Biochemist: The target is ribosomal-protein-alanine N-acetyltransferase from Thalassovita, or possibly one domain of it: MTDEELARIHRAAFSAQRPWTASEFQSLQQSPHVFLVCSDHAFALGRVIAGEAELLTLATEPVFQGQGQGRSVLEQYHATARTRGAETSFLDVAENNLAALHLYRTAGYDQTAKRPGYYRQPDGSTVAALLLARSLISGWSKSTPES

The starting design is a 90-residue minibinder: MSKSEFLHILWAAVRDAAREAAAAGEDRFLIPEEEIEELTEFLREYDEGFAEVARDALREVAGERDVDEAMLRVYEIIRREMEEREERER

The predicted pose of the binder on its target:
């Protein structure tokens, strides 16, 4: 997936705010700590520093949303983050982004903090950011459906 | 609020400042003192000691060019605070 394709998908998925540009995607990917995972119609960009993973953005082409592609790239992001040594994964999400919240909650993320007024809209209103987190290493030995 | 939660809030501030600098065509990110004070006051609701450490960390990395270096420095500062607290906790 090219940087132009990433920017196009991001713009289509996040129409209410300034989308990330192709050059921003290119610049971020120059960091040795940043990685990209892709499917045909979705991507996730992550960063791992010192055992901490940050999901920088995750976008699915609008016409292909609701088909599990966002979840697929999120799982790929987790796998790659683990390979890079991450023990936890963090992200910020607008409190009114209900589809993303559903995706992350069902992927094992819990809300850990709330920043009022974090996202400023063009009309002057604000939206809180929710900080969500999950462990990336505890699930391996925790899975005990019946002992 | 966990120490990792403080870390990621600070990392978000660094990331946002770097993006604002890039949009303005600047190669160094600035974190205005007003924004540092606002973030510090927010953090004080959870933990005054960490809020002071956070303020000092943001002041130290403001003006950097390399976002990765700034994030690593913030991580080291927060990790040191974590270690000090674990030694004091009873």
């Amino acid at each position: 997936m090219t940087d132009e394709e990433l920017a196009r998908i991001h713009r289509a998925a996040f129409s209410a705010q300034r989308p990330w540009t192709a050059s921003e995607f290119q610049s971020l990917q120059q960091s040795p700590h940043v990685f990209l995972v892709c499917s045909d119609h979705a991507f996730a960009l992550g960063r791992v520093i010192a055992g901490e993973a940050e999901l920088l953005t995750l976008a699915t082409e609008p016409v292909f949303q609701g088909q599990g592609q966002g979840r697929s790239v999120l799982e790929q992001y987790h796998a790659t983050a683990r390979t890079r040594g991450a023990e936890t994964s963090f992200l910020d999400v607008a409190e009114n982004n209900l589809a993303a919240l559903h995706l992350y909650r069902t992927a094992g993320y819990d809300q850990t903090a709330k920043r009022p007024g974090y996202y400023r809209q063009p009309d002057g209103s604000t939206v809180a950011a929710l900080l969500l987190a999950r462990s990336l290493i505890s699930g391996w030995s925790k899975s005990t459906p019946e002992s | 609020m966990s120490k990792s939660e403080f870390l990621h809030i600070l990392w978000a501030a660094v990331r946002d400042a770097a993006r604002e600098a890039a949009a303005a065509g600047e190669d160094r990110f600035l974190i205005p003192e007003e924004e540092i004070e606002e973030l510090t006051e927010f953090l004080r609701e959870y933990d005054e000691g960490f809020a002071e450490v956070a303020r000092d960390a943001l002041r130290e990395v403001a003006g950097e060019r390399d976002v990765d270096e700034a994030m690593l420095r913030v991580y080291e500062i927060i990790r040191r605070e974590m270690e000090e607290r674990e030694e004091r906790e009873r």

Where do they meet?

Structural biologist: All structures and binding effects here are computed, not measured. The binder's first helix lies across target strands bearing hydrophobic I49, F90 and L131 and acidic E52, E54 and D92, and reaches toward target W20 and E24. Its second helix touches target R115 and P116, while its fourth rests against target S31, H33, R47, I49 and A50. Each design is compared with the baseline, the best one so far.

Biochemist: Is binding preserved when the binder carries M71R?

Structural biologist: No, it's predicted to be reduced. M71, in the fourth helix, lies against target R47 and I49. Arginine keeps those contacts and adds a salt bridge to target E54, but brings its positive charge close to R47. That repulsion may outweigh the new bridge.

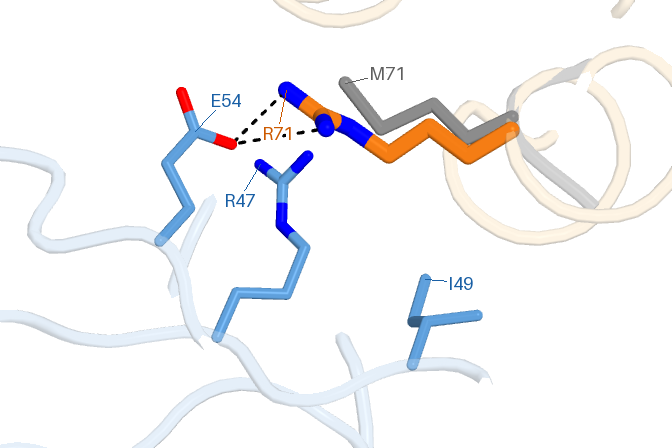
Binder M71R beside target R47, I49 and E54, with the old side chain gray, the new one orange and target residues blue. These views use one predicted model apiece and draw its polar contacts as dashes; the text follows the consensus of the predictions, so the two can differ.

Biochemist: I'm deciding whether to order H8D. Does it bind better or worse than the baseline?

Structural biologist: Far worse; predicted binding drops sharply. H8, in the first helix, hydrogen-bonds to target E52 and rests on E54 and F90. The mutant can't be placed reliably, so its contacts are unknown, but a carboxylate would plausibly be unwelcome beside those acids.

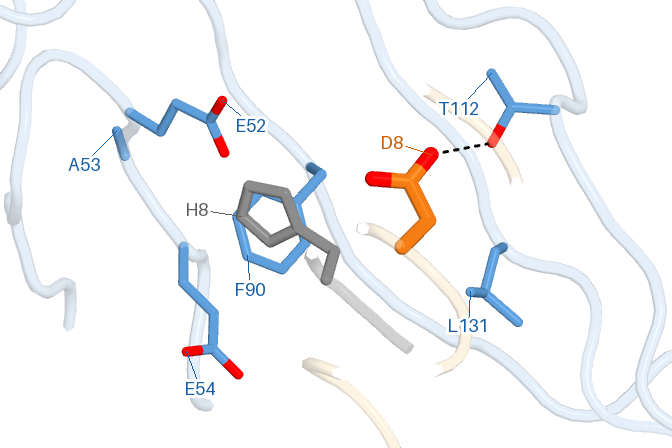
Binder H8D with target E52, E54 and F90.

Biochemist: Any binding benefit from H8R, Y46W and M71V together?

Structural biologist: None. They're a large predicted liability. They replace that histidine, a second-helix tyrosine that grazes target K114, and the methionine against target R47 and I49. Again no dependable arrangement emerges. Losing H8 is a reasonable suspect, but the mutations' effects can't be separated.

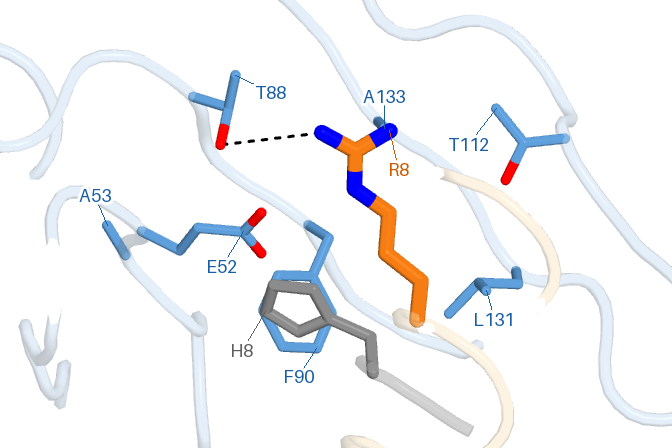
Binder H8R with target E52, F90 and L131.

Biochemist: True or false: V67D binds less tightly than the baseline.

Structural biologist: False; modelled binding is roughly equal. V67, in the fourth helix, hardly reaches target R47, whereas aspartate forms a salt bridge with it. Meanwhile, the first helix gains some contacts and loses others. The bridge may only repay the cost of taking water away from the charges. The starting design remains the baseline.

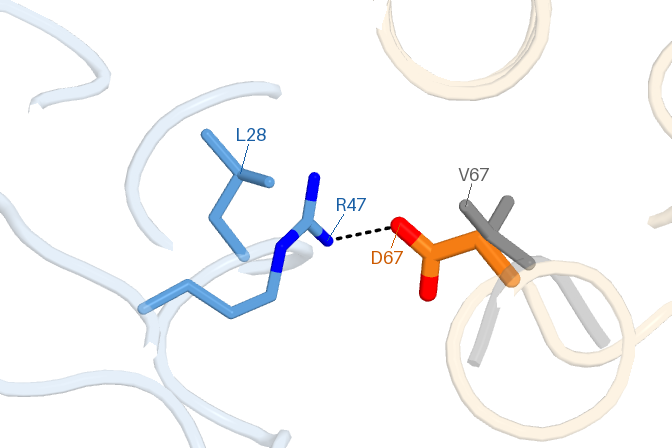
Binder V67D near target L28 and R47.

Biochemist: Does binding hold up with W11H?

Structural biologist: No, it's expected to weaken. W11, in the first helix, lays its broad ring against target I49 and E52. The smaller histidine merely brushes target E54. Binder L7 also loses touch with target E52, and binder H8 switches its hydrogen bond from target E52 to D92. Histidine probably covers too little of this surface.

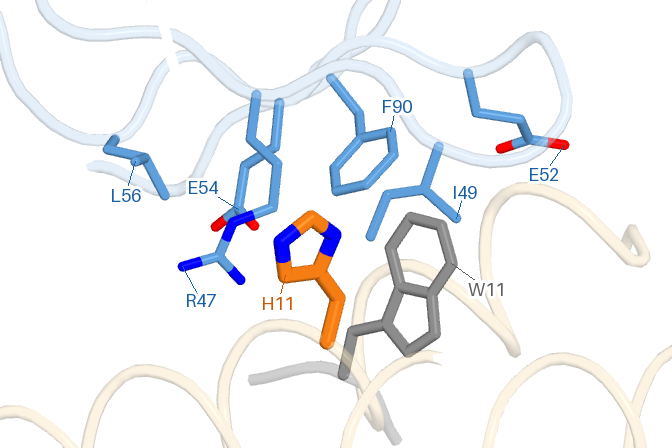
Binder W11H with target I49, E52, E54 and F90.

Biochemist: If I order S4E, should I expect better or worse binding?

Structural biologist: Neither, the prediction is about the same. S4, near the start of the first helix, hydrogen-bonds to target E52 and touches F90. Glutamate finds no lasting partner, although binder W11 gains contact with F90. The serine's interactions seem dispensable, but the mutation isn't kept.

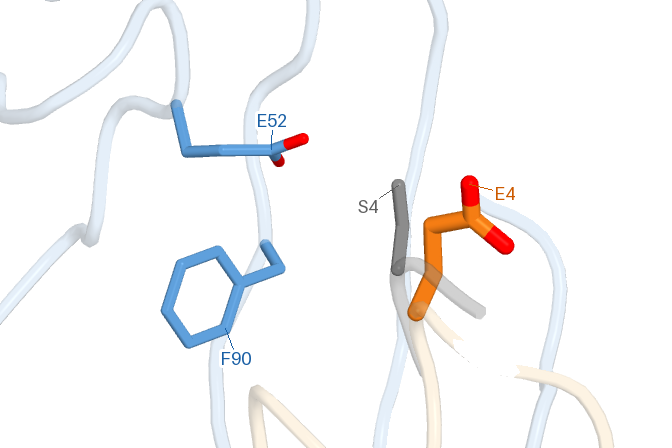
Binder S4E near target E52 and F90.

Biochemist: Any benefit from S4T?

Structural biologist: Yes, a predicted benefit, and it becomes the baseline. Threonine gives up the serine's contacts and only skims target E52. The gains lie further along the helix, where binder H8 meets target L131, binder W11 meets target F90, and binder R15 meets target L56. The effect may be indirect, with the helix seating a little differently.

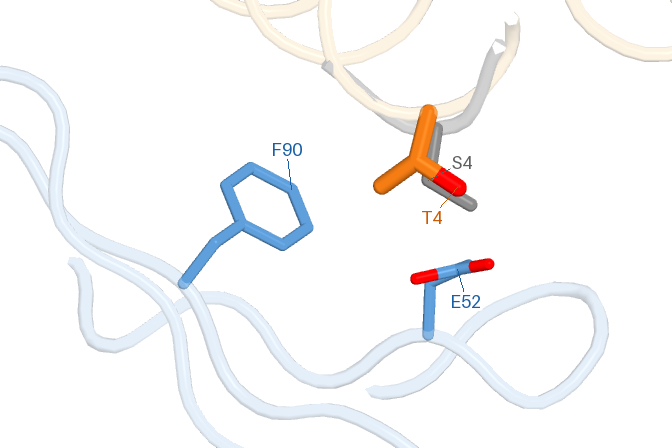
Binder S4T near target E52 and F90.

Biochemist: True or false: adding R19K loosens binding.

Structural biologist: True, it's predicted to bind less tightly. R19, further down the first helix, leans on target W20 and forms a salt bridge with E24, despite sitting near target R18. Lysine retains the W20 contact and the nearby like charge but loses the bridge. Arginine's reach and broad charged tip apparently matter here.

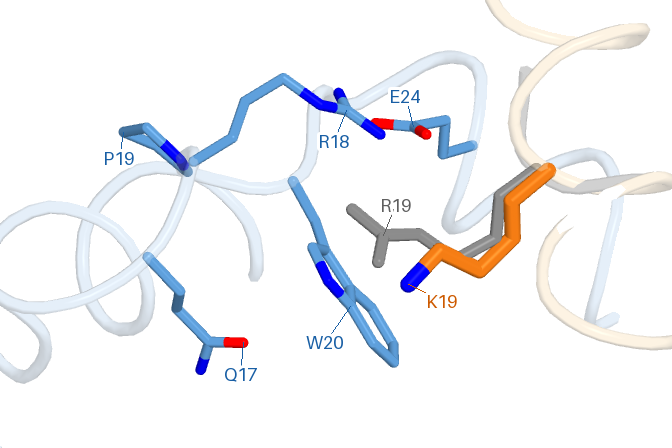
Binder R19K with target R18, W20 and E24.

Biochemist: Is binding preserved in the W11M design?

Structural biologist: No, computed binding is reduced. In this baseline, tryptophan spans target I49, E52 and F90, while methionine holds only F90. The fourth helix also loses some packing against target I49 and R47. Taken with W11H, this suggests that neither a small ring nor a flexible hydrophobic chain replaces a large, flat one.

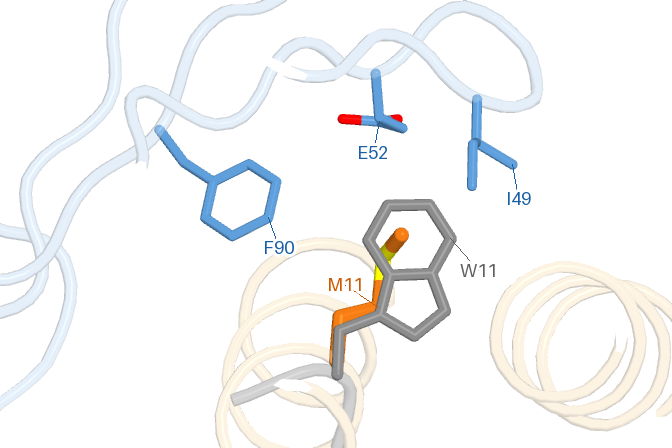
Binder W11M with target I49, E52 and F90.

Biochemist: I'm considering ordering R15L. Better or worse than the baseline?

Structural biologist: Much worse; predicted binding falls steeply. From the first helix, R15 forms salt bridges with target E54 and D92, hydrogen-bonds to Y118 and touches L56. Leucine offers neither charge nor side-chain hydrogen bonds and makes only glancing contacts. That likely leaves the target's acids partly covered without their positive partner.

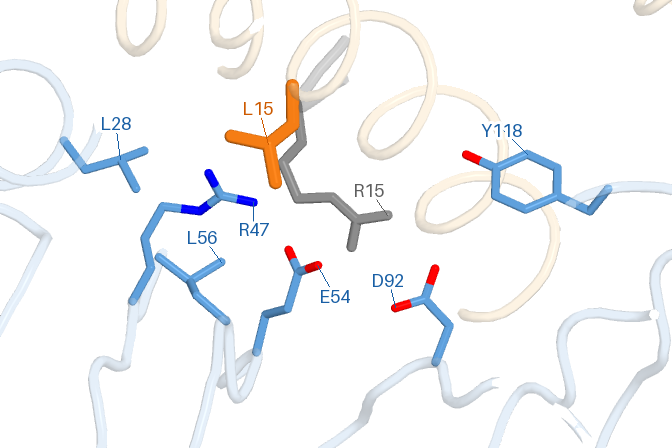
Binder R15L among target E54, L56, D92 and Y118.

Biochemist: Any benefit from H8D now that the baseline carries S4T?

Structural biologist: None. It's again a severe predicted liability. Here the histidine nestles against target F90 and L131, and with aspartate no trustworthy placement is found. A short, charged side chain seems poorly suited to a hydrophobic patch bordered by acids.

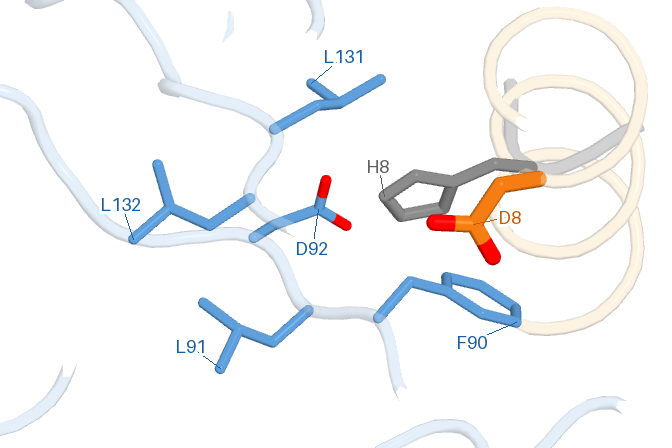
Binder H8D laid onto the earlier design's pose, with target F90, D92 and L131.

Biochemist: True or false: E5L binds less tightly than the baseline.

Structural biologist: False; it's predicted to bind more tightly, so E5L joins S4T. Glutamate at this first-helix position touches target T112, while leucine settles against A113. Binder T4 gains contact with target F90 and binder H8 with target D92, though some packing elsewhere is lost. Leucine may suit this strand because it is easier to bury than a carboxylate with no salt bridge to the target.

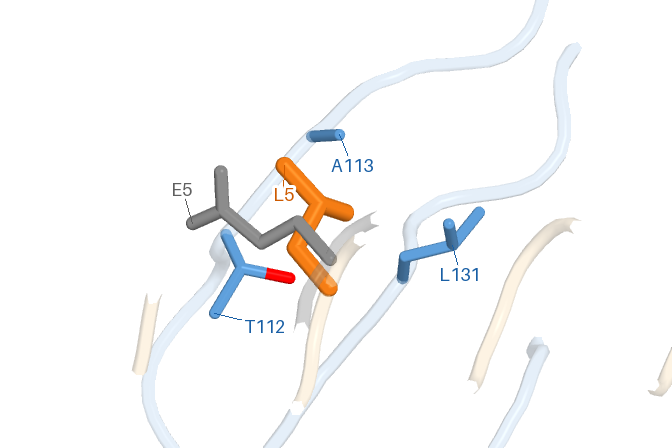
Binder E5L with target T112, A113 and L131.

Biochemist: Does M82E preserve binding?

Structural biologist: Yes, it's essentially preserved in the prediction. Position 82 lies late in the fourth helix, where neither methionine nor glutamate engages the target consistently. The baseline keeps methionine.

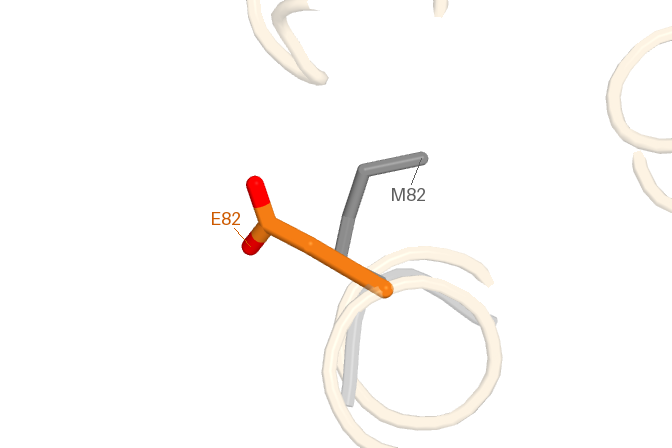
Binder M82E, with no target residue close enough to draw.

Biochemist: Suppose I order E20Q, F42S and Y75R together. Better or worse?

Structural biologist: Far worse; expected binding drops heavily. In the first helix, glutamine loses E20's salt bridge to target R18. In the second, serine loses F42's packing against target K114 and R115, whose long side chains offer a surface for a ring. In the fourth, arginine still touches target A50, as Y75 does. The lost interactions are plausible causes, but no mutation is tested alone.

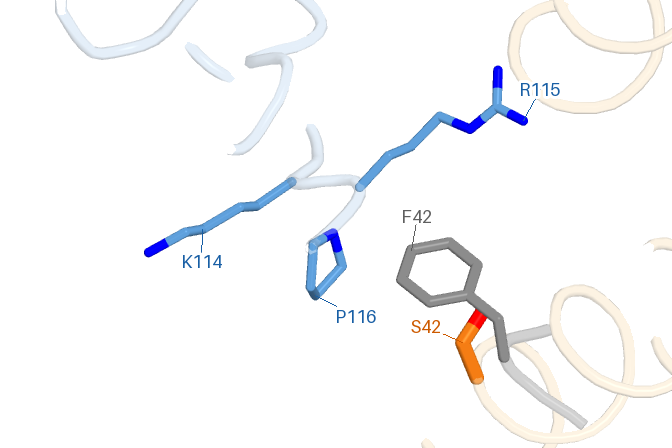
Binder F42S with target K114, R115 and P116.

Biochemist: Any binding benefit from combining L7I, M82E and E84R?

Structural biologist: Yes, a computed benefit, and all three enter the baseline. L7, in the first helix, contacts target E52, and isoleucine reaches F90 as well. Binder W11, R19 and Y75 add packing with target E54, R18 and E52, respectively. Positions 82 and 84, in the fourth helix, have no persistent target contact before or after. L7I is the tempting explanation, since M82E alone changes little, but E84R or the combination could contribute.

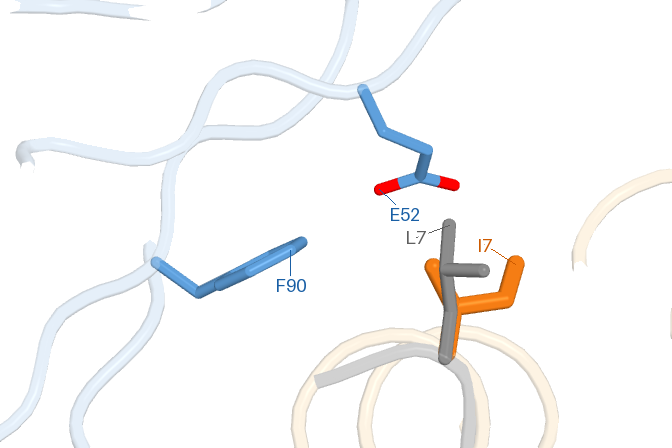
Binder L7I with target E52 and F90.

Biochemist: True or false: a design with T4Y, I7F and W11K binds less tightly than the baseline.

Structural biologist: True, and by a wide predicted margin. Tyrosine keeps T4's contacts with target T88 and F90 and adds E52. Phenylalanine trades I7's contact with target F90 for I49. Lysine forms salt bridges with target E52 and E54 but gives up W11's packing, including that on I49 and F90. Binder H8, I9 and R19 lose some packing too. Harm from removing tryptophan would fit W11H and W11M, though the added rings may share the blame.

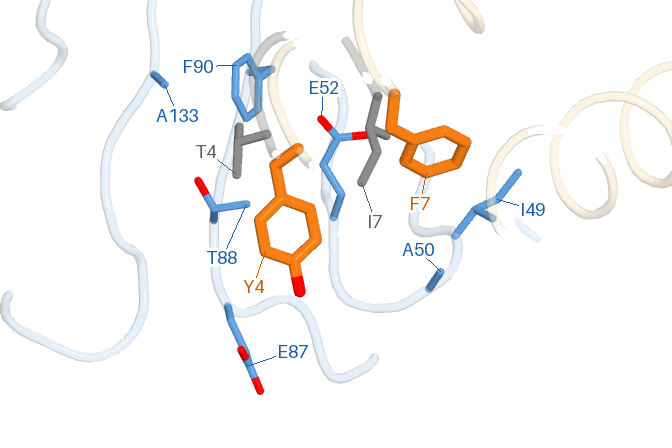
Binder T4Y and I7F with target I49, E52, T88 and F90.

Biochemist: Is binding maintained with D16E?

Structural biologist: No, it's modelled as weaker. D16, in the first helix, hydrogen-bonds to target Y118, which glutamate scarcely touches. Binder R15 loses its own bond to Y118 and comes near the positive target R47, while binder R19 loses its bond to the backbone of target P19. The extra length seems to disturb a closely fitted polar network.

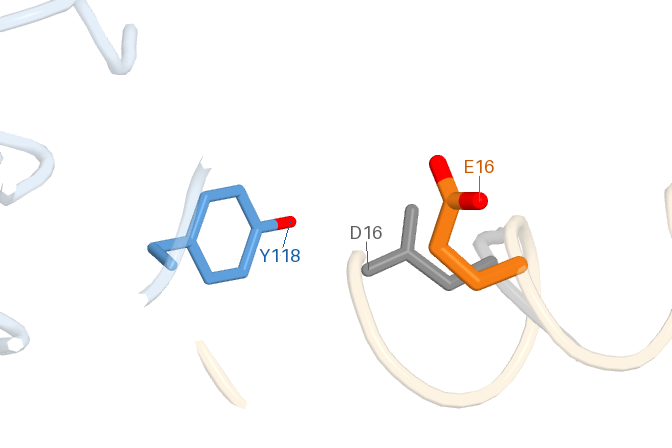
Binder D16E beside target Y118.

Biochemist: I'm weighing an order for A12L. Does it bind better or worse?

Structural biologist: Neither, predicted binding is about level. A12, in the first helix, lightly touches target D92, R115 and Y118. Leucine presses against D92, but binder H8 loses its hydrogen bond to that residue. The gain and loss may cancel, and alanine stays.

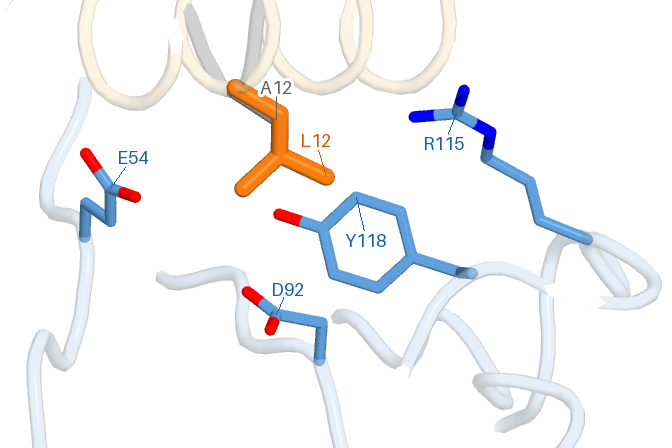
Binder A12L with target D92, R115 and Y118.

Biochemist: Which design is best overall?

Structural biologist: The one carrying S4T, E5L, L7I, M82E and E84R. It is predicted to bind far better than the start, with a confidently modelled interface.

Its sequence is: MSKTLFIHILWAAVRDAAREAAAAGEDRFLIPEEEIEELTEFLREYDEGFAEVARDALREVAGERDVDEAMLRVYEIIRREEERREERER

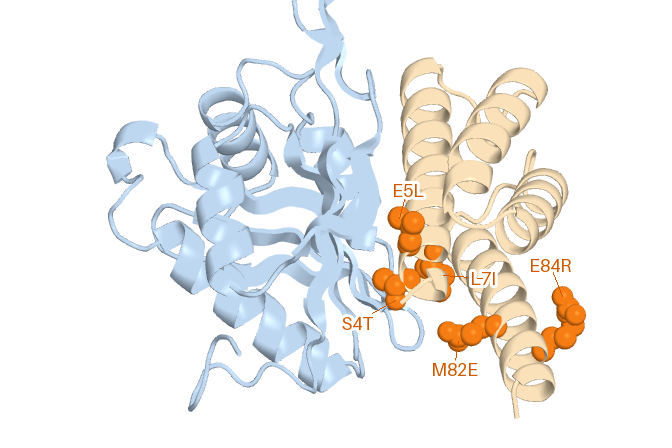
The final complex, with the target pale blue, the binder pale orange and side chains that differ from the start as orange spheres.

Biochemist: So what does this target want from a binder?

Structural biologist: The predictions favor a first helix that covers the hydrophobic strand surface while satisfying the acids around it. Histidine at binder position 8 fits against target F90 and L131 and hydrogen-bonds to D92 and the L91 backbone. Tryptophan at 11 spans target I49, E52, E54 and F90. Arginine at 15 pairs with target E54 and D92, a short aspartate at 16 bonds to target Y118, and arginine at 19 reaches target E24.

Around that core, they favor uncharged, moderately sized side chains, as in binder T4, L5 and I7. The best design also keeps binder E20 paired with target R18, binder F42 against target K114 and R115, and binder M71, L72 and Y75 over the region around target I49 and A50, although most of those aren't tested singly.

They argue against an acid at binder position 8, a smaller side chain at 11, leucine at 15 and a positive charge at 71, next to target R47. Even charge-preserving swaps at 16 and 19 lower predicted binding, and the designs that add salt bridges from positions 11, 67 or 71 show no predicted gain.